# Editing a minibinder against a CheY-like receiver domain

The target, a CheY chemotaxis protein or CheY-like receiver domain from Anoxynatronum: MPTTVMVVNDSAFEKMVMGNTLEEMGYHAVLTDEFQVEKVIVQEKPAVVLVNLVMENTTGEQLILRLRQLWPQGAYVLTSCSRDKLEALKDHEALSGIMATPVTRDRLRRVMDEVIKAI

The starting design, an 86-residue minibinder: DIEEKFEELLRMVEKGGSKDDEDPRESRRRLRGKFEEYIDLVDELDELEEKGDDEDEIEEFEERIRKVWKELDELFRGIKKKFRRQ

Predicted complex (target, then binder):
């Protein structure tokens, strides 16, 4: 049974790309957004949750704080195209990791190796 | 396989009543062209990072990819939002 990875992003295109990259690496990808994620996260039981920093109705770090109360077993990774914002948040206690976007196979492999090892 | 997923995404956006005064063939061609550009650039970035190449070159590719991504995202969002403004 492949490891479930949830992608939380308000861009349909970026979710499709991340999901495809995850599937090529052997993960089960579940794509959702900031409106649905709280409704489905406990049912989906993801080992890793990739949450985009900038979304229309919330920020990724704020959403992760709420998600950790619902599903504390998950590893939470903040993603952003802003390396400066990721660096500023890298030591935040709620985060299991950070990953710069655009997603690449190498970037995703590195963060998944890091956070799955800690699980 | 990603090309098939892109075509499925495109069909879902078109079925959502996304067309107004746009020529659907021109819109589809533009989106597909930007998709191919995005994929090519990401593949190049991936190779640059695996080689441990120059940080400045990596940042240049990131900027180019970000611009193409924004065009893709705006085109998808623009198709959906036309009905809200009416």
């Amino acid at each position: 049974m492949p490891t479930t990875v949830m992608v939380v992003n308000d861009s349909a295109f970026e979710k499709m790309v991340m999901g495809n990259t995850l599937e090529e690496m052997g993960y089960h990808a579940v794509l959702t957004d900031e409106f649905q994620v709280e409704k489905v996260i406990v049912q989906e039981k993801p080992a890793v949750v990739l949450v985009n920093l900038v979304m229309e109705n919330t920020t990724g770090e704020q959403l992760i704080l709420r998600l950790r109360q619902l599903w504390p077993q998950g590893a939470y990774v903040l993603t952003s195209c802003s390396r400066d914002k990721l660096e500023a948040l890298k030591d935040h206690e709620a985060l299991s990791g950070i990953m710069a976007t655009p997603v690449t196979r190498d970037r995703l492999r590195r963060v998944m190796d890091e956070v799955i090892k800690a699980i | 396989d990603i090309e098939e997923k892109f075509e499925e995404l495109l069909r879902m956006v078109e079925k959502g009543g996304s067309k107004d005064d746009e020529d659907p063939r021109e819109s589809r061609r533009r989106l597909r062209g930007k998709f191919e550009e995005y994929i090519d650039l990401v593949d190049e970035l991936d190779e640059l990072e695996e080689k441990g190449d120059d940080e400045d070159e990596i940042e240049e590719f990131e900027e180019r990819i970000r611009k193409v991504w924004k065009e893709l995202d705006e085109l998808f969002r623009g198709i959906k939002k036309k009905f809200r403004r009416q």

The site includes a hydrophobic patch at target Phe13, Met16 and Val17, a loop around target Pro102 and Thr104, and charged groups such as target Asp10, Arg83 and Arg107. Three binder helices lie against it.

All structures and outcomes here are computed rather than measured, so any effect on binding is a prediction that may be mistaken. Each round edits the incumbent, the best design so far, and is compared with it.

## Round 1: Lys5→Met/Ile58→Gln

What happens with methionine at binder position 5 and glutamine at 58?

The design ranks worse and is dropped. In helix 1, Lys5 hydrogen-bonds to target Asn20 and forms a salt bridge with target Glu23. Methionine packs against the hydrophobic patch but makes neither polar link, a plausible cost. Position 58 gives up only a faint touch on target Arg107.

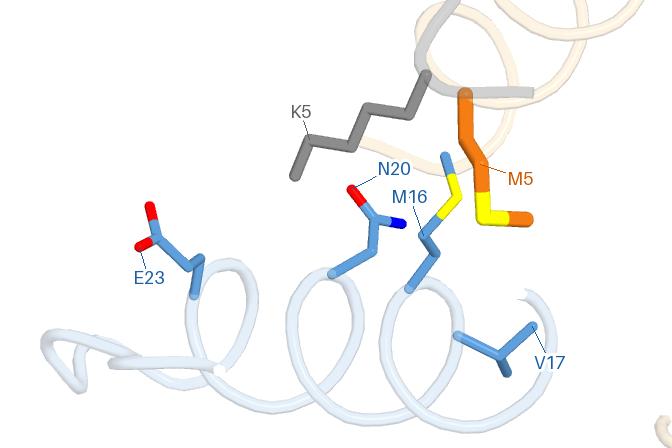
Lys5→Met beside target Met16, Val17, Asn20 and Glu23, with the old side chain gray, the new one orange and target residues blue. Here and below, any dashes link polar atoms that lie close in one sampled model; only those that persist from model to model count as bonds in the text.

## Round 2: Ile2→Val/Phe35→Tyr

How does the binder take a smaller residue 2 and a hydroxyl on ring 35?

The modelled interface deteriorates, so the incumbent stays. Val2 adds target Gly19 and Leu31 to its neighbours, and Tyr35, in helix 2, adds target Met16. However, binder Lys5 loses its hold on target Met16 and Asn20, which may outweigh those gains.

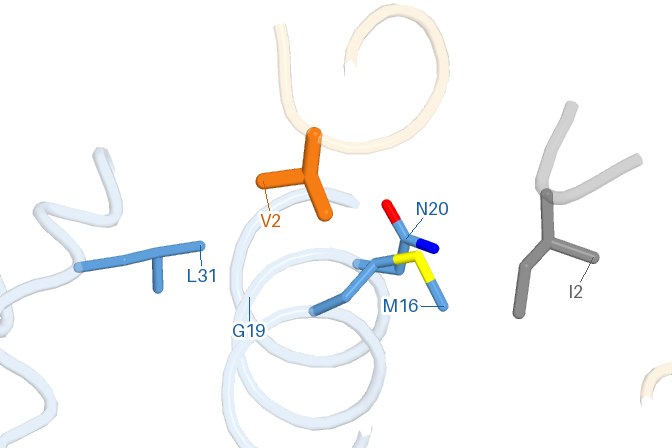
Ile2→Val near target Met16, Gly19, Asn20 and Leu31, with the old binder laid onto the new pose.

## Round 3: Trp69→Asn/Arg77→His

What follows when two large side chains in helix 3 shrink?

The ranking is about the same, and the incumbent remains. Trp69 rests on target Phe13, which asparagine only grazes, and His77 drops the salt bridge to target Asp10. Neither contact seems essential in this design.

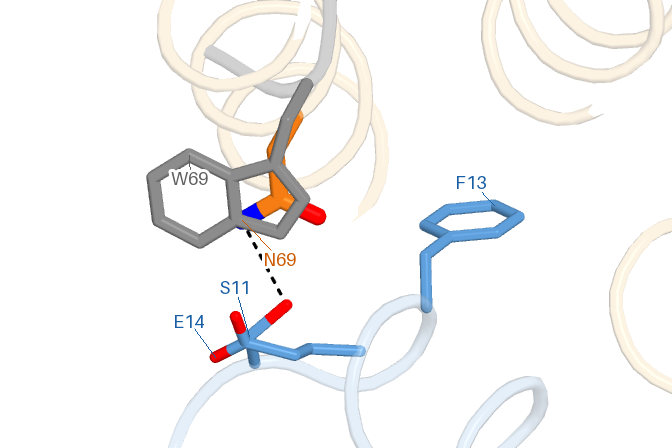
Trp69→Asn beside target Ser11, Phe13 and Glu14.

## Round 4: Glu62→Asp/Leu72→Arg

What do a shorter acid and a new arginine do in helix 3?

The variant ranks far worse, with no reliable placement on the target. In the incumbent, Glu62 bridges target Arg83 and Arg107, while Leu72 lies against target Phe13. Aspartate may fall short of the arginines, or Arg72 may bring charge into a nonpolar contact.

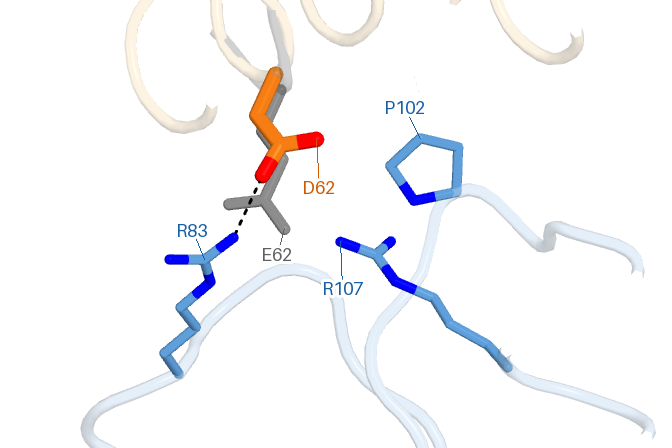
Glu62→Asp with target Arg83, Pro102 and Arg107.

## Round 5: Phe6→Asp/Glu62→Lys

How does an acid at binder position 6 fare alongside a base at 62?

The modelled interface deteriorates sharply, and the binding position becomes uncertain. Aspartate replaces a ring that covers target Phe13 and Met16, while lysine puts positive charge where two target arginines sit. Either could be responsible.

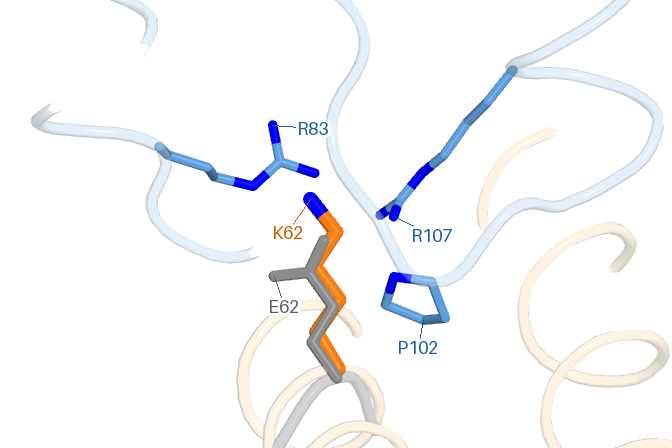
Edit Glu62→Lys near target Arg83, Pro102 and Arg107, with the variant laid onto the earlier pose.

## Round 6: Asp46→His/Arg77→Asn

What is the effect of replacing these two charged binder residues?

This pair ranks worse and is set aside. In helix 2, Asp46 packs against target Thr104 and Arg105 and hydrogen-bonds to the backbone of target Asp106; histidine merely brushes this stretch. Asn77 loses the bridge to target Asp10, but that loss is tolerated in round 3, so suspicion falls more on position 46.

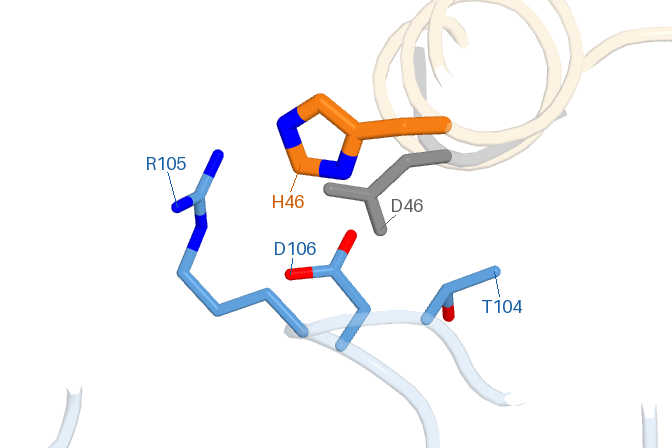
Asp46→His beside target Thr104, Arg105 and Asp106.

## Round 7: Tyr38→Phe/Ile65→Leu

Where do two conservative swaps leave the design?

Its rank hardly moves, and neither edit is kept. Phe38 still covers target Phe13 and Val17, and Leu65 still meets target Pro102. Binder Trp69 gains contacts while binder Phe6 loses one. Similar hydrophobic shapes appear to serve equally here.

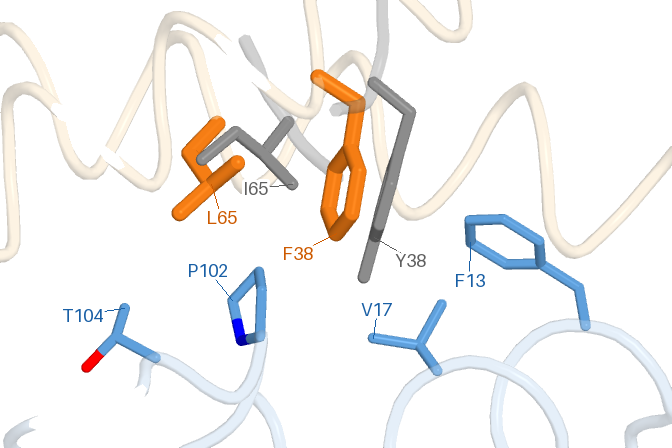
Tyr38→Phe/Ile65→Leu with target Phe13, Val17, Pro102 and Thr104.

## Round 8: Ile2→Leu/Leu72→Gln

What comes of leucine at binder position 2 and an amide at 72?

The modelled interface deteriorates. Leu2 keeps isoleucine's contacts, reaches target Val17 and adds a backbone hydrogen bond to target Asn20. Gln72 still touches target Phe13, so lost contacts do not explain the result. A polar amide may simply suit that ring less than leucine does.

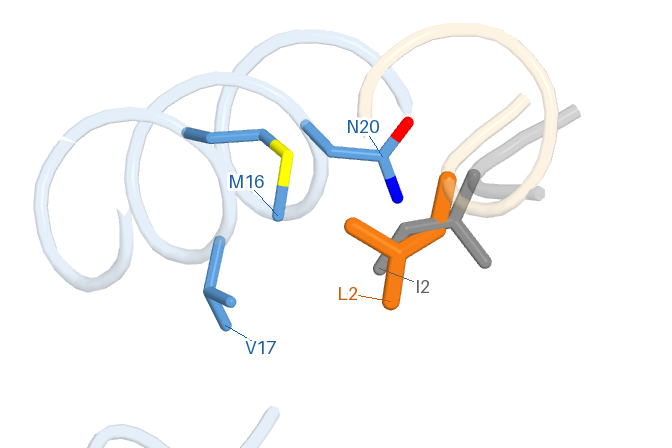
Ile2→Leu beside target Met16, Val17 and Asn20.

## Round 9: Glu62→Trp/Arg66→Ile

How do two hydrophobic replacements in helix 3 compare with the charged originals?

They rank worse, leaving the incumbent in place. Trp62 spreads over target Arg83, Arg107 and the loop from Ala100 to Pro102, while position 66 moves from target Cys81 to Pro102. Binder Glu59 picks up a bridge to target Arg83, but the new contacts apparently cannot replace Glu62's pairing with both arginines.

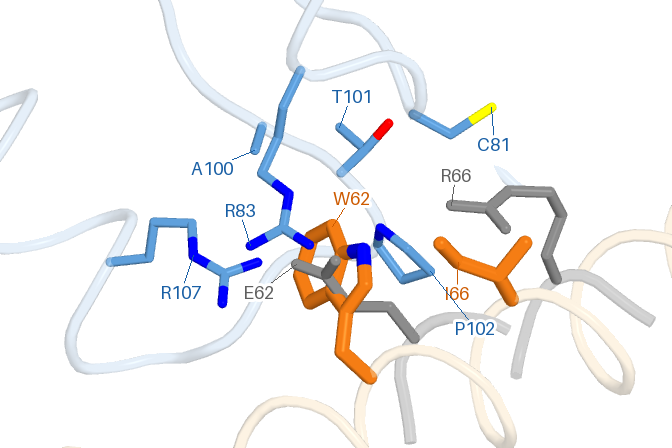
Glu62→Trp/Arg66→Ile among target Cys81, Arg83, Pro102 and Arg107.

## Round 10: Glu62→Lys/Asp73→Glu

What results from lysine at binder position 62 with a longer acid at 73?

The design ranks far worse. The binder shifts, Lys62 finds no stable partner, and helix 2 loses packing on target Phe13 and Thr104. Position 73 trades a hydrogen bond to target Ser11 for a place near the like-charged target Glu14. Repulsion at both positions is plausible.

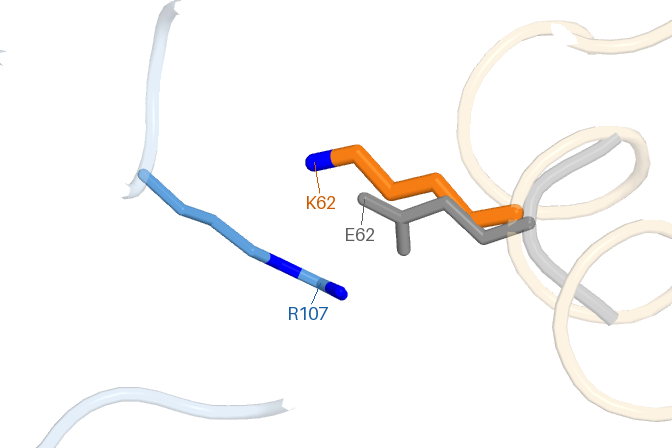
Edit Glu62→Lys near target Arg107, with the old binder laid onto the new pose.

## Round 11: Leu45→Lys/Arg77→Met

What if binder position 45 gains a charge while 77 loses one?

The modelled interface deteriorates severely, leaving no dependable pose. Leu45 packs against target Thr104, and a lysine there would crowd positive charge toward target Arg107. Methionine cannot bridge to target Asp10, though round 3 suggests that this is the smaller problem.

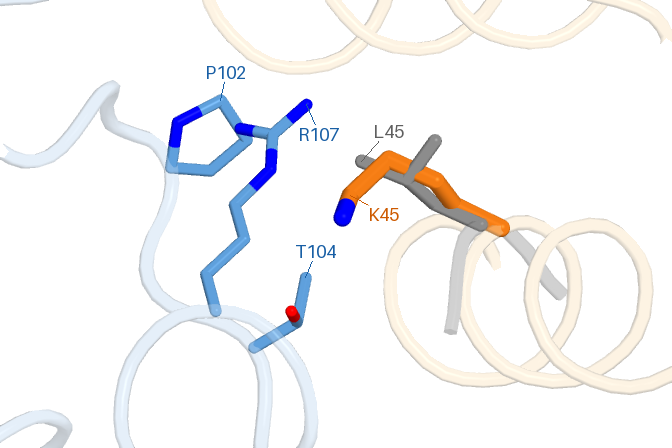
Leu45→Lys near target Pro102, Thr104 and Arg107, with the variant laid onto the earlier pose.

## Round 12: Asp73→Thr/Phe76→Ile

How do two beta-branched residues fare late in helix 3?

The variant ranks worse and is discarded. Thr73 only skims target Ser11, without aspartate's hydrogen bond. Ile76 still meets target Phe13, but helix 1 loses some packing. Beta-branched residues also tend to be less comfortable in helices, which may contribute.

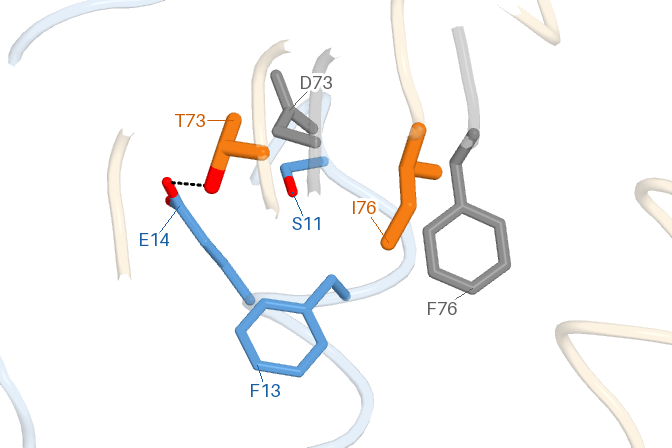
Asp73→Thr/Phe76→Ile beside target Ser11, Phe13 and Glu14.

## Round 13: Phe6→Met/Asp73→Glu

What does methionine at binder position 6 bring when paired with glutamate at 73?

Here the modelled interface deteriorates. Glu73 preserves the hydrogen bond to target Ser11, but Met6 has no lasting contact where phenylalanine covers target Phe13 and Met16. Binder Lys5 also loses both polar links, suggesting that the ring helps seat helix 1.

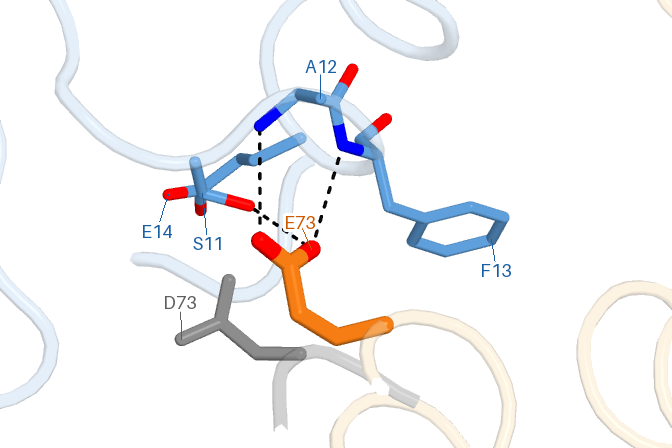
Asp73→Glu beside target Ser11, Ala12, Phe13 and Glu14.

## Round 14: Asp1→Gly/Asp73→Ser

What happens when two binder aspartates become small neutral residues?

The modelled interface improves, and this design becomes the incumbent. Position 1 has no steady target contact before or after. Ser73 makes a backbone hydrogen bond to target Ser11 and both touches and hydrogen-bonds to target Glu14. The pose shifts, with binder Trp69 also bonding to that glutamate and binder Leu9 reaching target Phe13. Replacing an acid near an acid is the likely benefit, though the edits are not tested apart.

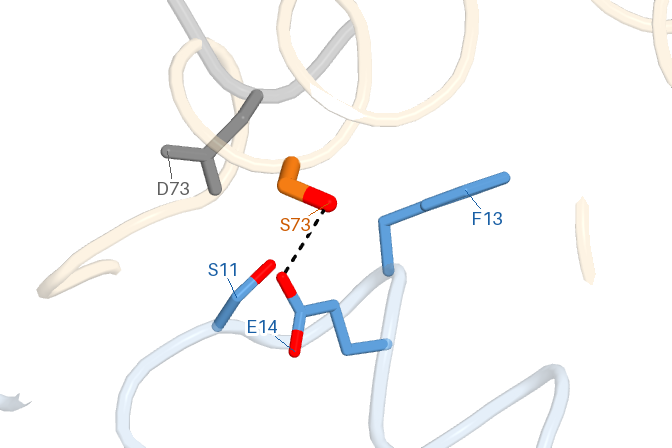
Asp73→Ser beside target Ser11, Phe13 and Glu14.

## Round 15: Glu63→Gln/Trp69→Lys

How does the binder respond to glutamine at 63 and lysine at 69?

It ranks worse, and both edits are dropped. Position 63 stays off the interface. Lys69 forms a salt bridge with target Glu14 but gives up tryptophan's packing on target Val17, Thr101 and Pro102. The ring now reaches more of the target than in round 3, which may explain why replacing it costs more.

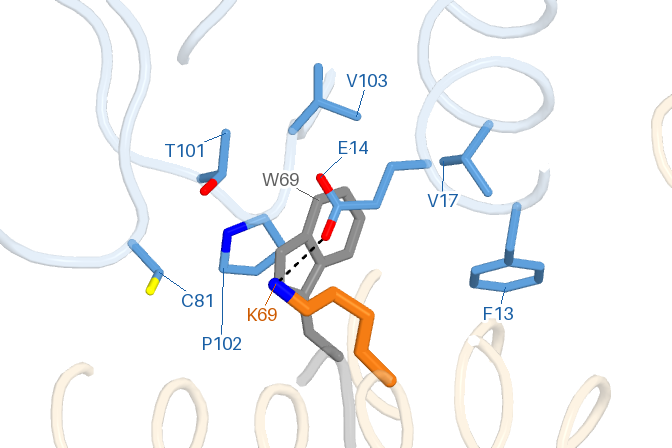
Trp69→Lys among target Phe13, Glu14, Val17, Thr101 and Pro102.

## Round 16: Lys70→Ile/Ile79→Leu

Do these two aliphatic substitutions in helix 3 change the ranking?

It is essentially unchanged, so the incumbent stands. Isoleucine touches target Cys81 as Lys70 does, suggesting that this contact needs no charge. Position 79 makes no persistent target contact with either side chain.

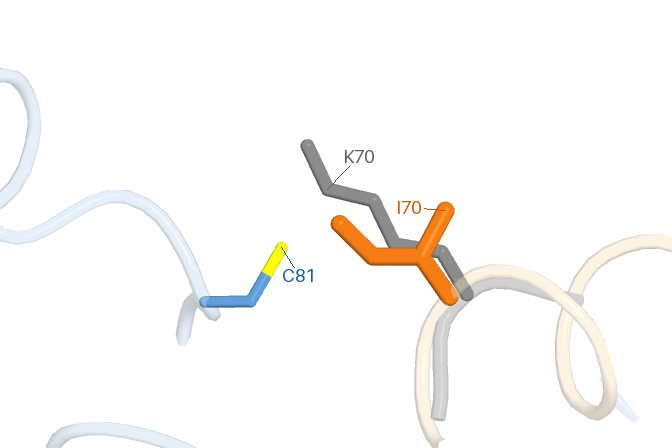
Lys70→Ile beside target Cys81.

## Round 17: Leu41→Ile/Glu63→Gln

What is the result of isoleucine at binder position 41 with glutamine at 63?

The design ranks better, and both edits are carried forward. Neither position holds a target contact before or after, but binder Tyr38 gains a hydrogen bond to the backbone of target Val103. A subtle adjustment of helix 2 could be responsible; the contacts do not show which edit matters.

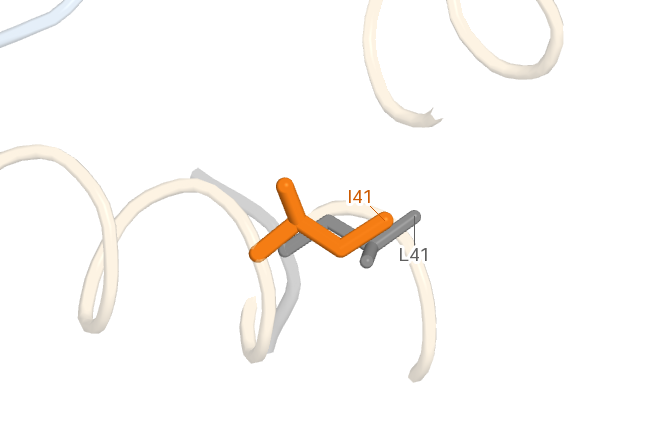
Leu41→Ile, with no target residue close enough to be drawn.

## Round 18: Lys5→Ala/Trp69→Lys

What follows from alanine at binder position 5 together with lysine at 69?

The variant ranks far worse and cannot be placed with confidence. Alanine cannot make Lys5's links to target Asn20 and Glu23, and lysine lacks the broad ring that spans target Phe13, Val17 and the Pro102 loop. Weakening two regions together probably explains the size of the fall.

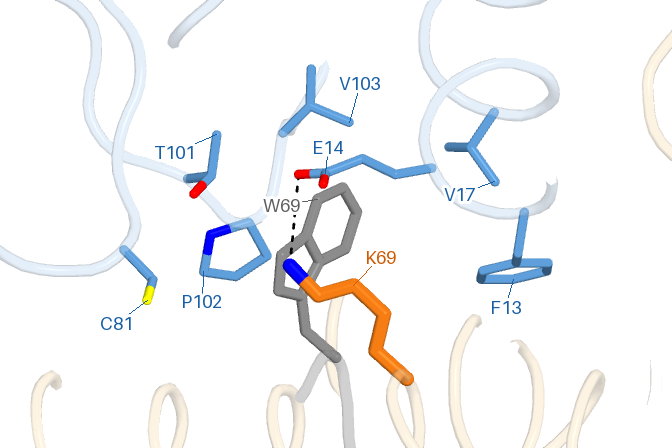
Trp69→Lys among target Phe13, Glu14, Val17, Pro102 and Val103.

## Round 19: Leu72→Ile/Ser73→Asp

How do isoleucine at binder position 72 and a return to aspartate at 73 fare?

The modelled interface deteriorates, and the incumbent is retained. Ile72 still packs against target Phe13. Asp73 hydrogen-bonds to target Ser11 but sets negative charge beside target Glu14, which also loses its salt bridge with binder Arg77. This supports the reading of round 14.

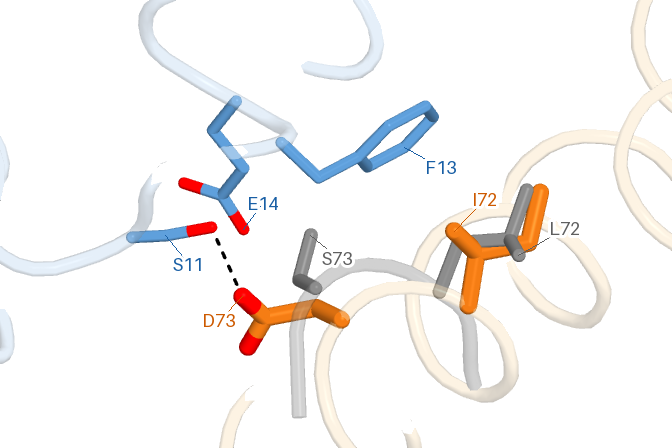
Leu72→Ile/Ser73→Asp beside target Ser11, Phe13 and Glu14.

## The final design

The best design comes from round 17 and carries Asp1→Gly/Leu41→Ile/Glu63→Gln/Asp73→Ser. It ranks far better than the start, and its interface is predicted with confidence.

Its sequence is: GIEEKFEELLRMVEKGGSKDDEDPRESRRRLRGKFEEYIDIVDELDELEEKGDDEDEIEEFEQRIRKVWKELSELFRGIKKKFRRQ

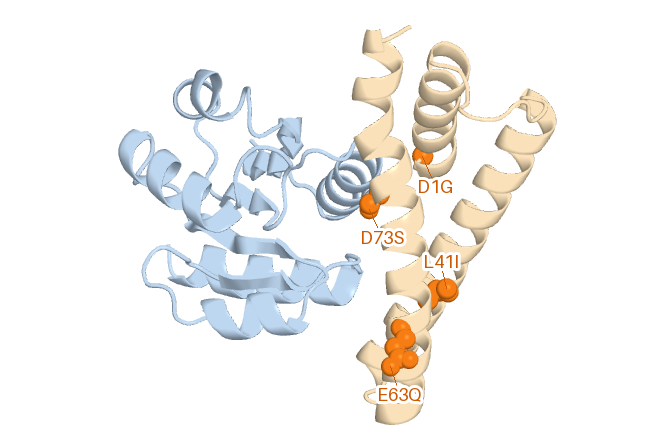
The final complex, with the target pale blue, the binder pale orange and side chains that differ from the start as orange spheres.

## What this target wants from a binder

The predictions favor hydrophobic cover around target Phe13 and Met16, supplied by binder Phe6, Leu9, Phe35, Tyr38, Leu72 and Phe76. In the final pose, the large ring of binder Trp69 joins this patch to the target's Pro102 loop, while binder Ile65 and Leu45 pack against target Pro102 and Thr104.

Around that core, they favor complementary polar groups: binder Glu62 between target Arg83 and Arg107, binder Asp46 against target Arg105 and the Asp106 backbone, and binder Lys5 toward target Asn20 and Glu23. Binder position 73 does best with serine, a small neutral hydrogen-bond donor beside target Glu14. Position 70 appears tolerant, as does 77 in the starting pose.

Since every edit comes with a partner, the cautions are inferences. The predictions argue against lysine at binder positions 45, 62 and 69, polar or charged replacements at 6 and 72, and an acid at 73. They also disfavor trading the salt bridges of binder Lys5 or Glu62 for extra packing.